Side-chain preferences of a nanobody designed against a Klebsiella DinI-like protein

The surface covered by the binder was a largely helical face of a DinI-like family protein from Klebsiella. At its centre lay a hydrophobic patch of leucine, phenylalanine and isoleucine, bordered by charged side chains and a loop bearing a tyrosine. The binder was a nanobody, and its three variable loops, CDR1, CDR2 and CDR3, all met this face. Every structure and binding outcome described here was computed, not measured.

Target sequence: MDIVINVQKSLVEEVAPGKVEVYIAELKNRLALFYPSAEITVTAEERRNYIKVNDPVNITDEQTVSTITDEIFNSGEWRYL

Starting nanobody: QLQLVETGGGLVKPGGSLRLSCVVSGFTLSTYPMAWVRQAPGKELEWVSTILSLKGITYYEDSVRGRFTISTDNAKNTLYLQMSSLKPEDTAVYYCARVRGYDPARLSLYDPWGQGTQVTVSS

Residues were numbered sequentially along each chain, without an antibody numbering scheme. Each mutant was made from, and compared with, the current lead, which was initially the starting nanobody.

(1) With K to V at position 55, in CDR2, the mutant was predicted to bind worse than the start. The lysine had rested against target F34 and Y35 and hydrogen-bonded to the F34 backbone, whereas the mutant could not be placed reliably on the target. Valine is short and has no side-chain donor, which may explain the loss.

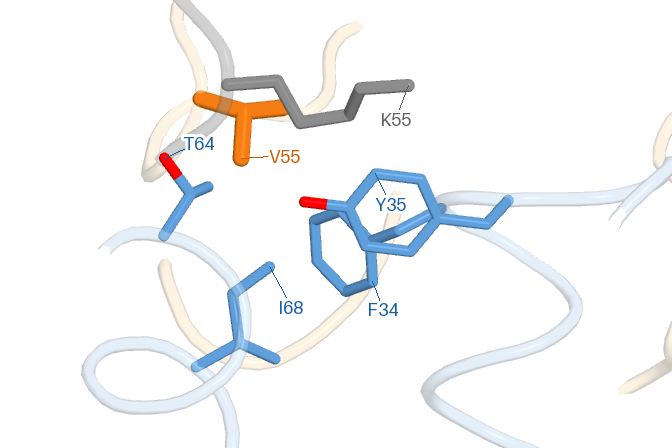
K to V at position 55, with the old side chain in gray, the new one in orange, and target F34, Y35, T64 and I68 in blue. These views use one predicted model apiece and draw its polar contacts as dashes; some don't hold up in repeat predictions, and the text doesn't count them.

(2) Combining F to P at position 27, L to M at position 52 and R to E at position 100 lowered predicted affinity. In CDR1, F27 had made no lasting target contact; L52 in CDR2 had lain against target F34, and R100 in CDR3 had grazed target L33. No dependable binding mode emerged, and with every loop altered the cause could not be assigned.

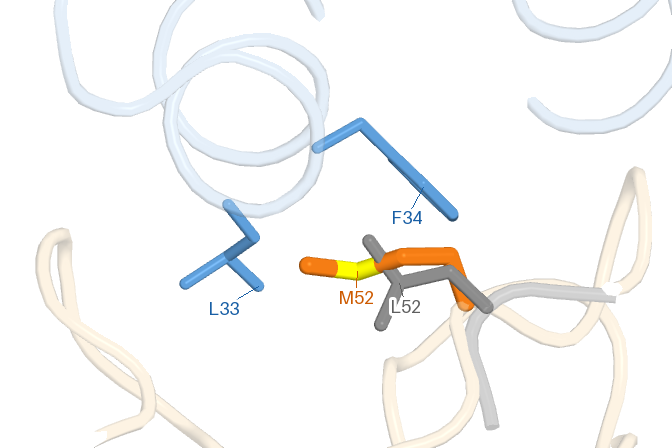
L to M at position 52, beside target L33 and F34.

(3) The substitution K to R at position 55 came out behind in the prediction. The lysine's contacts with target F34 and Y35 gave way to an uncertain placement. Since arginine is also long, positive and able to donate hydrogen bonds, the contacts did not explain this result.

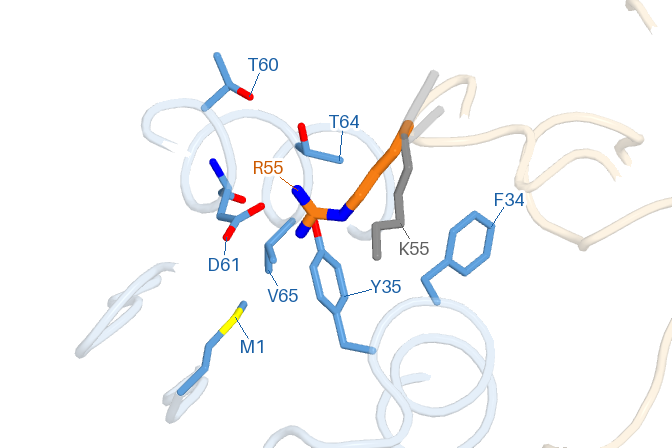
K to R at position 55, overlaid on the earlier pose, near target F34, Y35, D61 and T64.

(4) A mutant carrying T to K at position 28, L to Y at position 54 and R to M at position 100 was inferior by the score. L54 in CDR2 had sat against target T67 and I68, while binder T28 and R100 had only brushed target E71 and L33, respectively. The mutant's orientation was unresolved. Tyrosine may have crowded the helix, but its effect was not isolated.

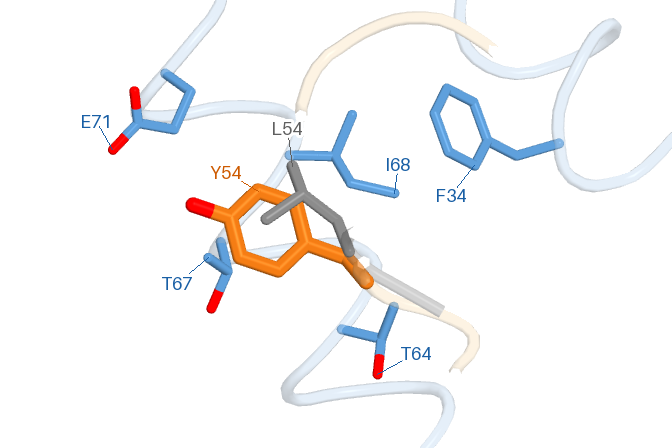
L to Y at position 54, among target F34, T64, T67, I68 and E71.

(5) Together, L to I at position 54, R to Q at position 100 and Y to K at position 102 gave a mutant predicted to bind more weakly. They replaced side chains that had met target T67 and I68, L33 (marginally) and A32, respectively, and no credible complex resulted. Any of them could have been responsible, and the start remained the current lead.

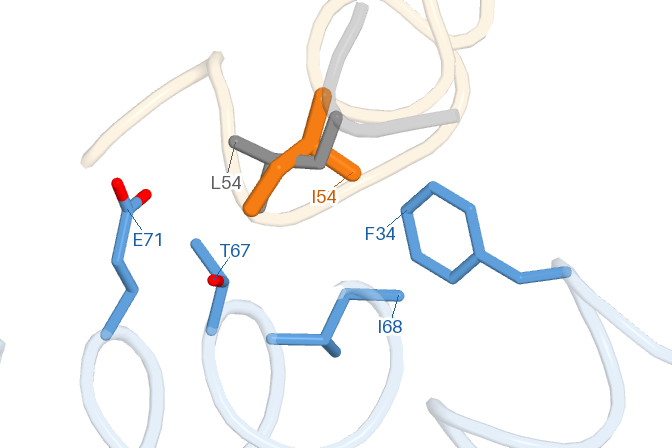
L to I at position 54, with target F34, T67, I68 and E71.

(6) With K to R at position 55, Y to L at position 102 and A to S at position 105, predicted affinity was far higher. R55 kept the lysine's hydrogen bond to the target F34 backbone and its contact with F34 and Y35. In CDR3, L102 lay against target L33 whereas tyrosine had met A32, and position 105 made no steady contact before or after. Because R55 alone had fallen behind, the gain probably involved the CDR3 changes, perhaps through leucine's fit to the hydrophobic patch. All three substitutions were carried forward.

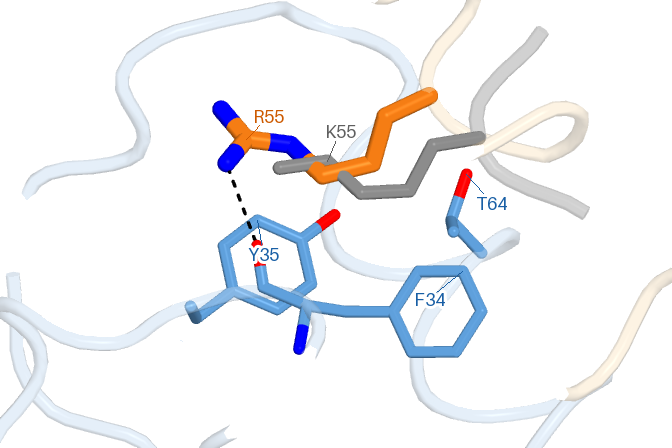
K to R at position 55, beside target F34, Y35 and T64.

(7) Introducing T to R at position 28, T to K at position 31 and L to S at position 54 left the mutant far behind the new lead in the prediction. Binder T31 had hydrogen-bonded to target R30 and leaned on E71, which binder T28 grazed, while L54 had covered target I68. No reliable arrangement replaced these contacts. Lysine near a target arginine and the loss of hydrophobic bulk at position 54 were both plausible causes.

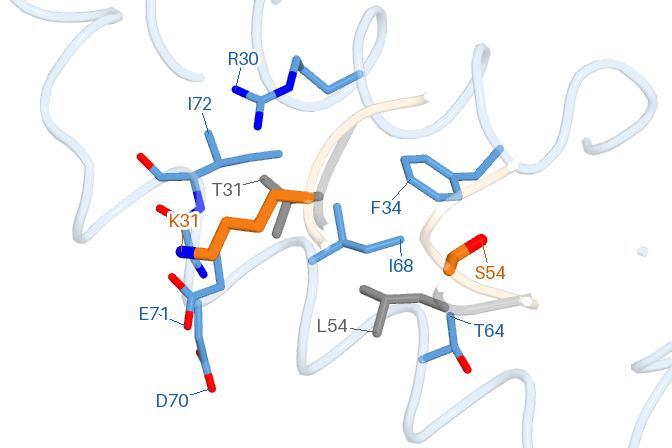
L to S at position 54 and T to K at position 31, overlaid on the earlier pose, with target R30, F34, I68 and E71.

(8) The mutant with P to I at position 33, in CDR1, was predicted to bind far worse. The proline had nestled against target L33 and F34, and without it the binding geometry was uncertain. As isoleucine is also hydrophobic, the compact ring or its restraint on the backbone probably mattered.

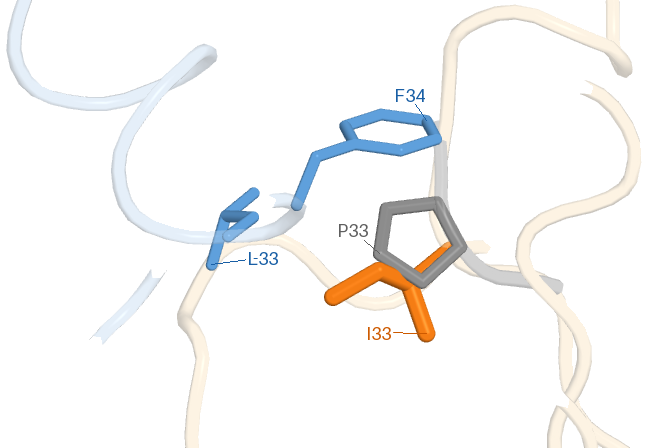
P to I at position 33, overlaid on the earlier pose, against target L33 and F34.

(9) Changing S to R at position 30, in CDR1, raised predicted affinity. The serine had only skimmed target F34, but the arginine formed a salt bridge with target E71. Its length and positive charge apparently suited the acidic rim of the patch, and this mutant became the current lead.

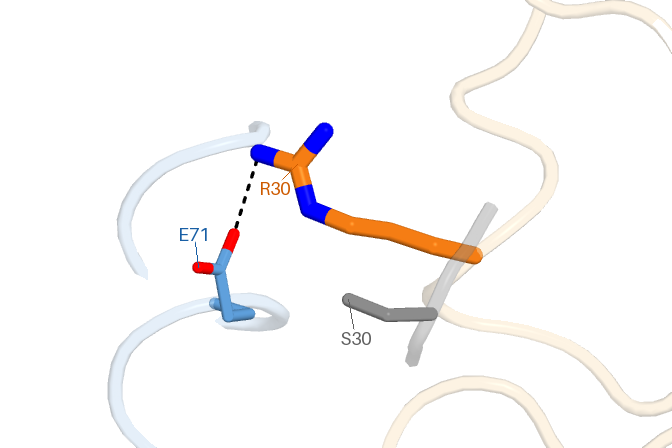
S to R at binder position 30, with target E71.

(10) The substitution R to I at position 55 was far inferior by the score. Isoleucine still touched target F34 and also met T64, but the hydrogen bond to the F34 backbone and the contact with Y35 were gone. Nonpolar contact seemed a poor replacement for them.

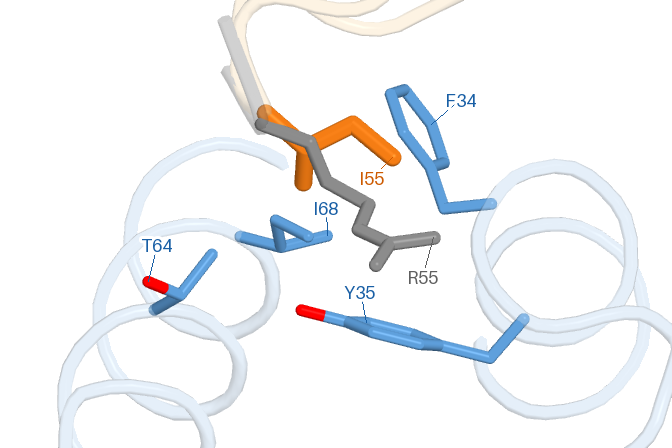
R to I at position 55, among target F34, Y35, T64 and I68.

(11) After L to F at position 102, the nanobody was predicted to bind more weakly. In the current lead, the leucine had spanned target A32, L33 and P36. Phenylalanine retained A32 and P36 but lost L33, suggesting that a flat ring fitted this surface less well than a branched aliphatic chain.

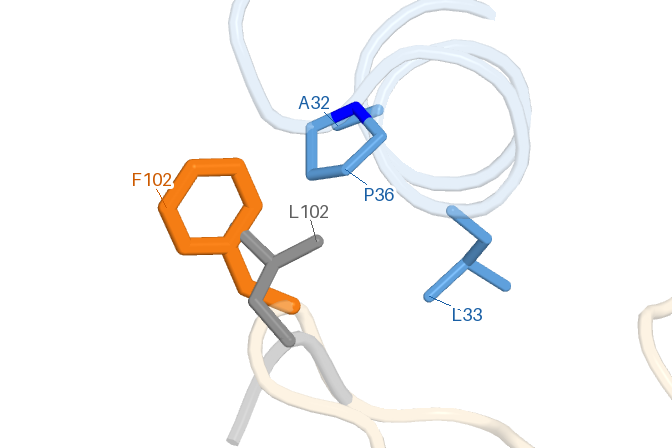
L to F at position 102, beside target A32, L33 and P36.

(12) Predicted affinity was far lower with L to W at position 54, R to F at position 55 and R to W at position 100. In the lead, L54 had contacted target I68 and E71, R55 had bonded to the target F34 backbone, and R100 had formed a salt bridge with target E26, despite lying near the like-charged target R30. The mutant found no convincing placement. Added bulk and lost polar interactions could both have contributed.

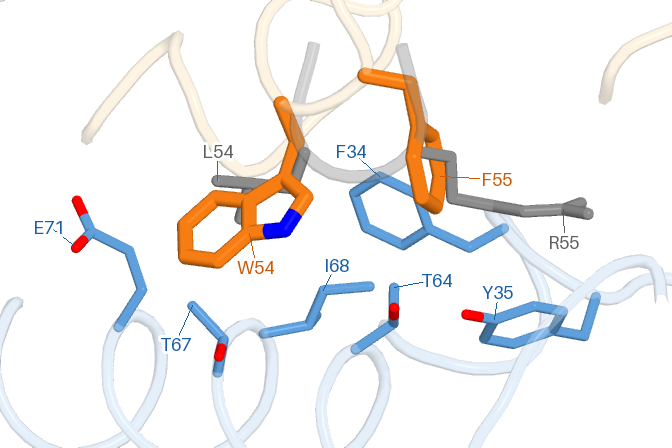
L to W at position 54 and R to F at position 55, with target F34, Y35, I68 and E71.

(13) With G to Y at position 101, in CDR3, the mutant was predicted to bind more tightly and became the current lead. Both residues made only glancing contact with target L33, so the contacts did not account for the gain. Replacing a flexible glycine may have steadied the loop.

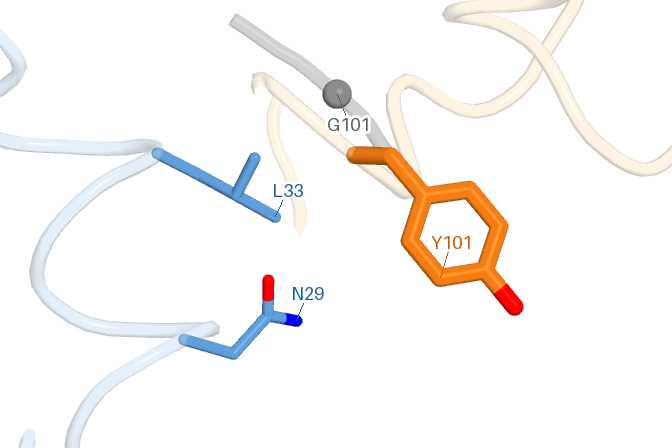
G to Y at position 101, near target N29 and L33.

(14) Substituting R to L at position 55 put the mutant far behind in the prediction. Leucine preserved contact with target F34 and Y35 and added I68, but could not hydrogen-bond to the F34 backbone. As with isoleucine, this suggested that the position needed a polar, positively charged tip as well as a nonpolar stem.

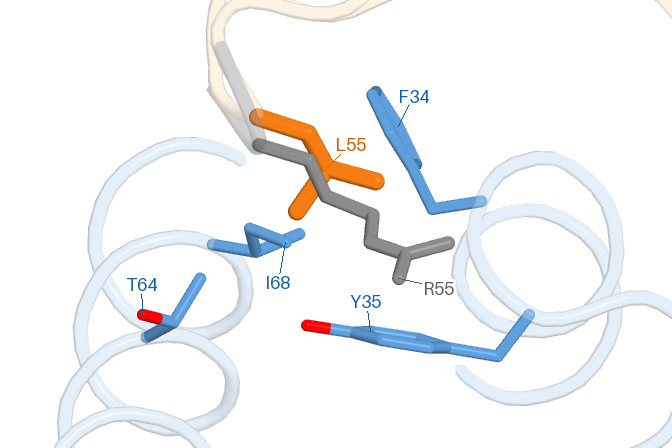
R to L at position 55, among target F34, Y35, T64 and I68.

(15) On its own, L to W at position 54 was far inferior by the score. The leucine had fitted among target F34, I68 and E71, whereas the tryptophan mutant had no well-defined position on the target. The indole ring was probably too large for this space.

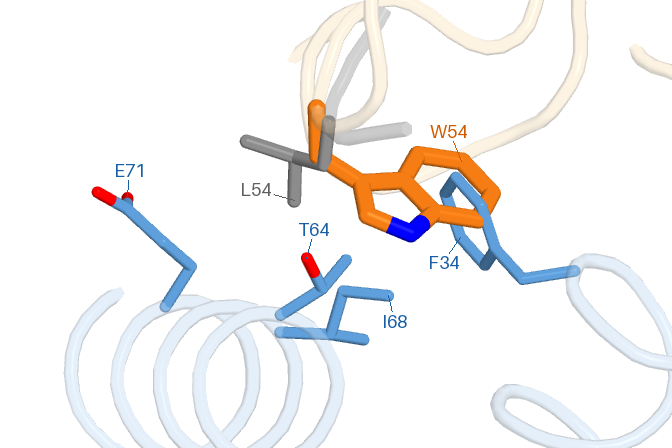
L to W at position 54, overlaid on the earlier pose, with target F34, T64, I68 and E71.

(16) A mutant combining R to S at position 30, Y to E at position 101 and L to F at position 102 was predicted to bind worse. S30 gave up the salt bridge and merely brushed target F34 and E71. E101 still grazed target L33, while F102 kept target P36 but lost L33. Elsewhere, binder T31 lost its backbone hydrogen bond to target R30, and binder P33 its contact with target F34. The result agreed with mutants 9 and 11, leaving the effect of E101 unknown.

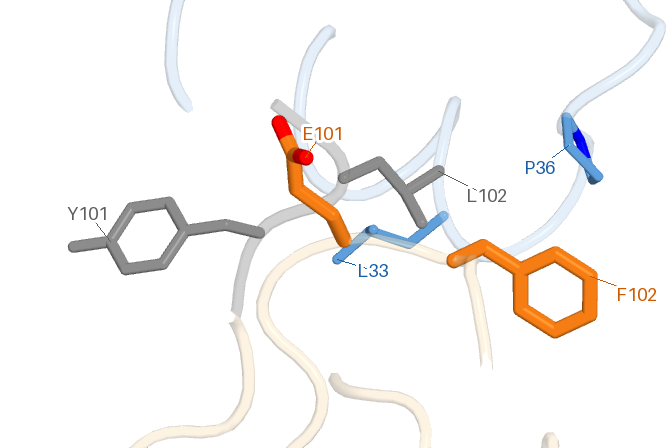
L to F at position 102 and Y to E at position 101, with the old binder overlaid on the new pose, near target L33 and P36.

(17) With Y to T at position 32, R to Q at position 55 and Y to F at position 101, predicted affinity was much lower. Y32 in CDR1 had lain along target R30 and hydrogen-bonded to it and to E77; R55 had bonded to the target F34 backbone, and Y101 had scarcely reached target L33. The complex could not be modelled with confidence. The changes at positions 32 and 55 seemed the likelier causes, although neither was isolated.

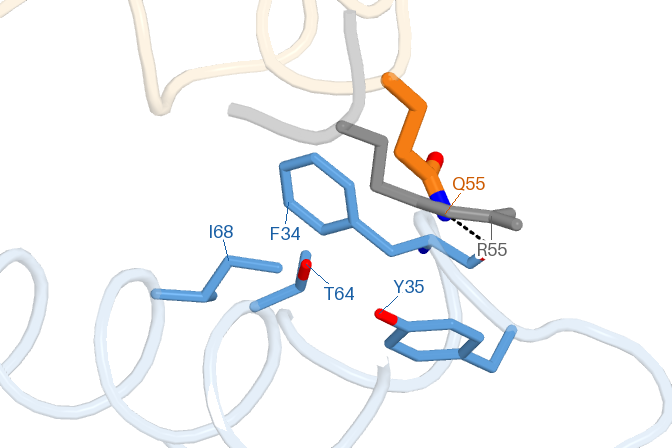
R to Q at position 55, with target F34, Y35, T64 and I68.

(18) The mutant with T to E at position 31 was predicted to bind far more weakly. Threonine had hydrogen-bonded to target R30 and rested against E71. Glutamate formed a salt bridge with target R30 and a hydrogen bond to S75, but brought its negative charge close to E71 and E77, and binder T28 lost its backbone hydrogen bond to target E77. Repulsion and the lost bonds apparently outweighed the new interactions.

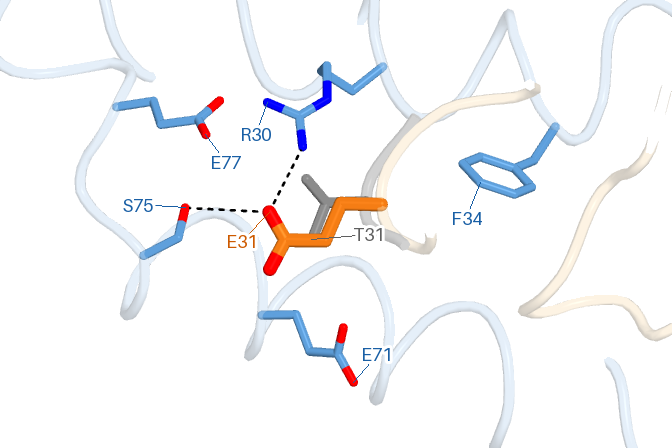
T to E at position 31, among target R30, F34, E71, S75 and E77.

(19) The combination of L to Q at position 52, V to M at position 99 and R to Y at position 100 came out far behind in the prediction. L52 had covered target F34, V99 had lightly touched target L33, and R100 had made a salt bridge with target E26 and a backbone hydrogen bond to N29. No trustworthy complex was obtained. A polar group on the hydrophobic patch or the lost charge pair may have been responsible.

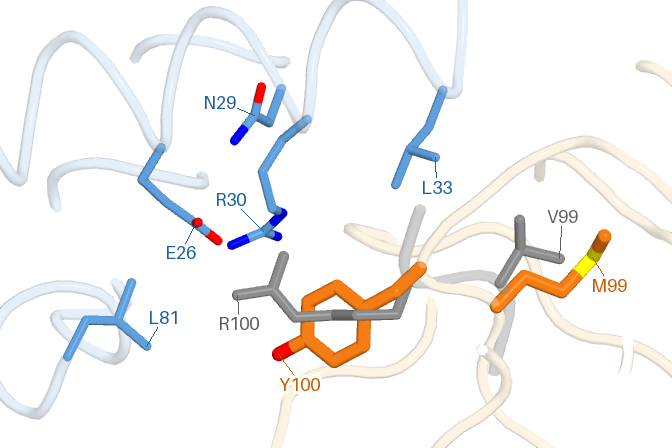
R to Y at position 100 and V to M at position 99, near target E26, N29, R30, L33 and L81.

The best design overall was mutant 13, which was predicted to bind far better than the start, with an interface modelled at moderate confidence. It carried S to R at position 30, K to R at position 55, G to Y at position 101, Y to L at position 102 and A to S at position 105.

Final nanobody: QLQLVETGGGLVKPGGSLRLSCVVSGFTLRTYPMAWVRQAPGKELEWVSTILSLRGITYYEDSVRGRFTISTDNAKNTLYLQMSSLKPEDTAVYYCARVRYLDPSRLSLYDPWGQGTQVTVSS

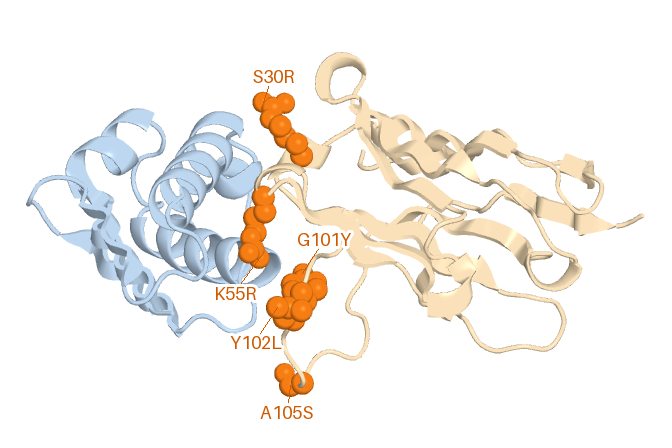
The whole final complex, with the target in pale blue, the binder in pale orange and the side chains that differ from the start as orange spheres.

The predictions favored a binder that covered the target's hydrophobic centre with nonpolar side chains of modest size: P33 against target L33 and F34, L52 against F34, L54 against F34 and I68, and L102 against L33 and P36. Around this centre they favored arginines, at position 30 to pair with target E71, at position 55 to reach the F34 backbone, and at position 100 to pair with E26. Binder T31 and Y32 supplied neutral hydrogen-bonding partners for target R30, and tyrosine was preferred to glycine at position 101. Support for binder positions 32, 52 and 100 was less direct, since none was varied alone. The predictions argued against tryptophan at position 54, purely hydrophobic residues at 55, isoleucine at 33, phenylalanine at 102, and a negative charge at 31, where the target's arginine had acidic neighbours.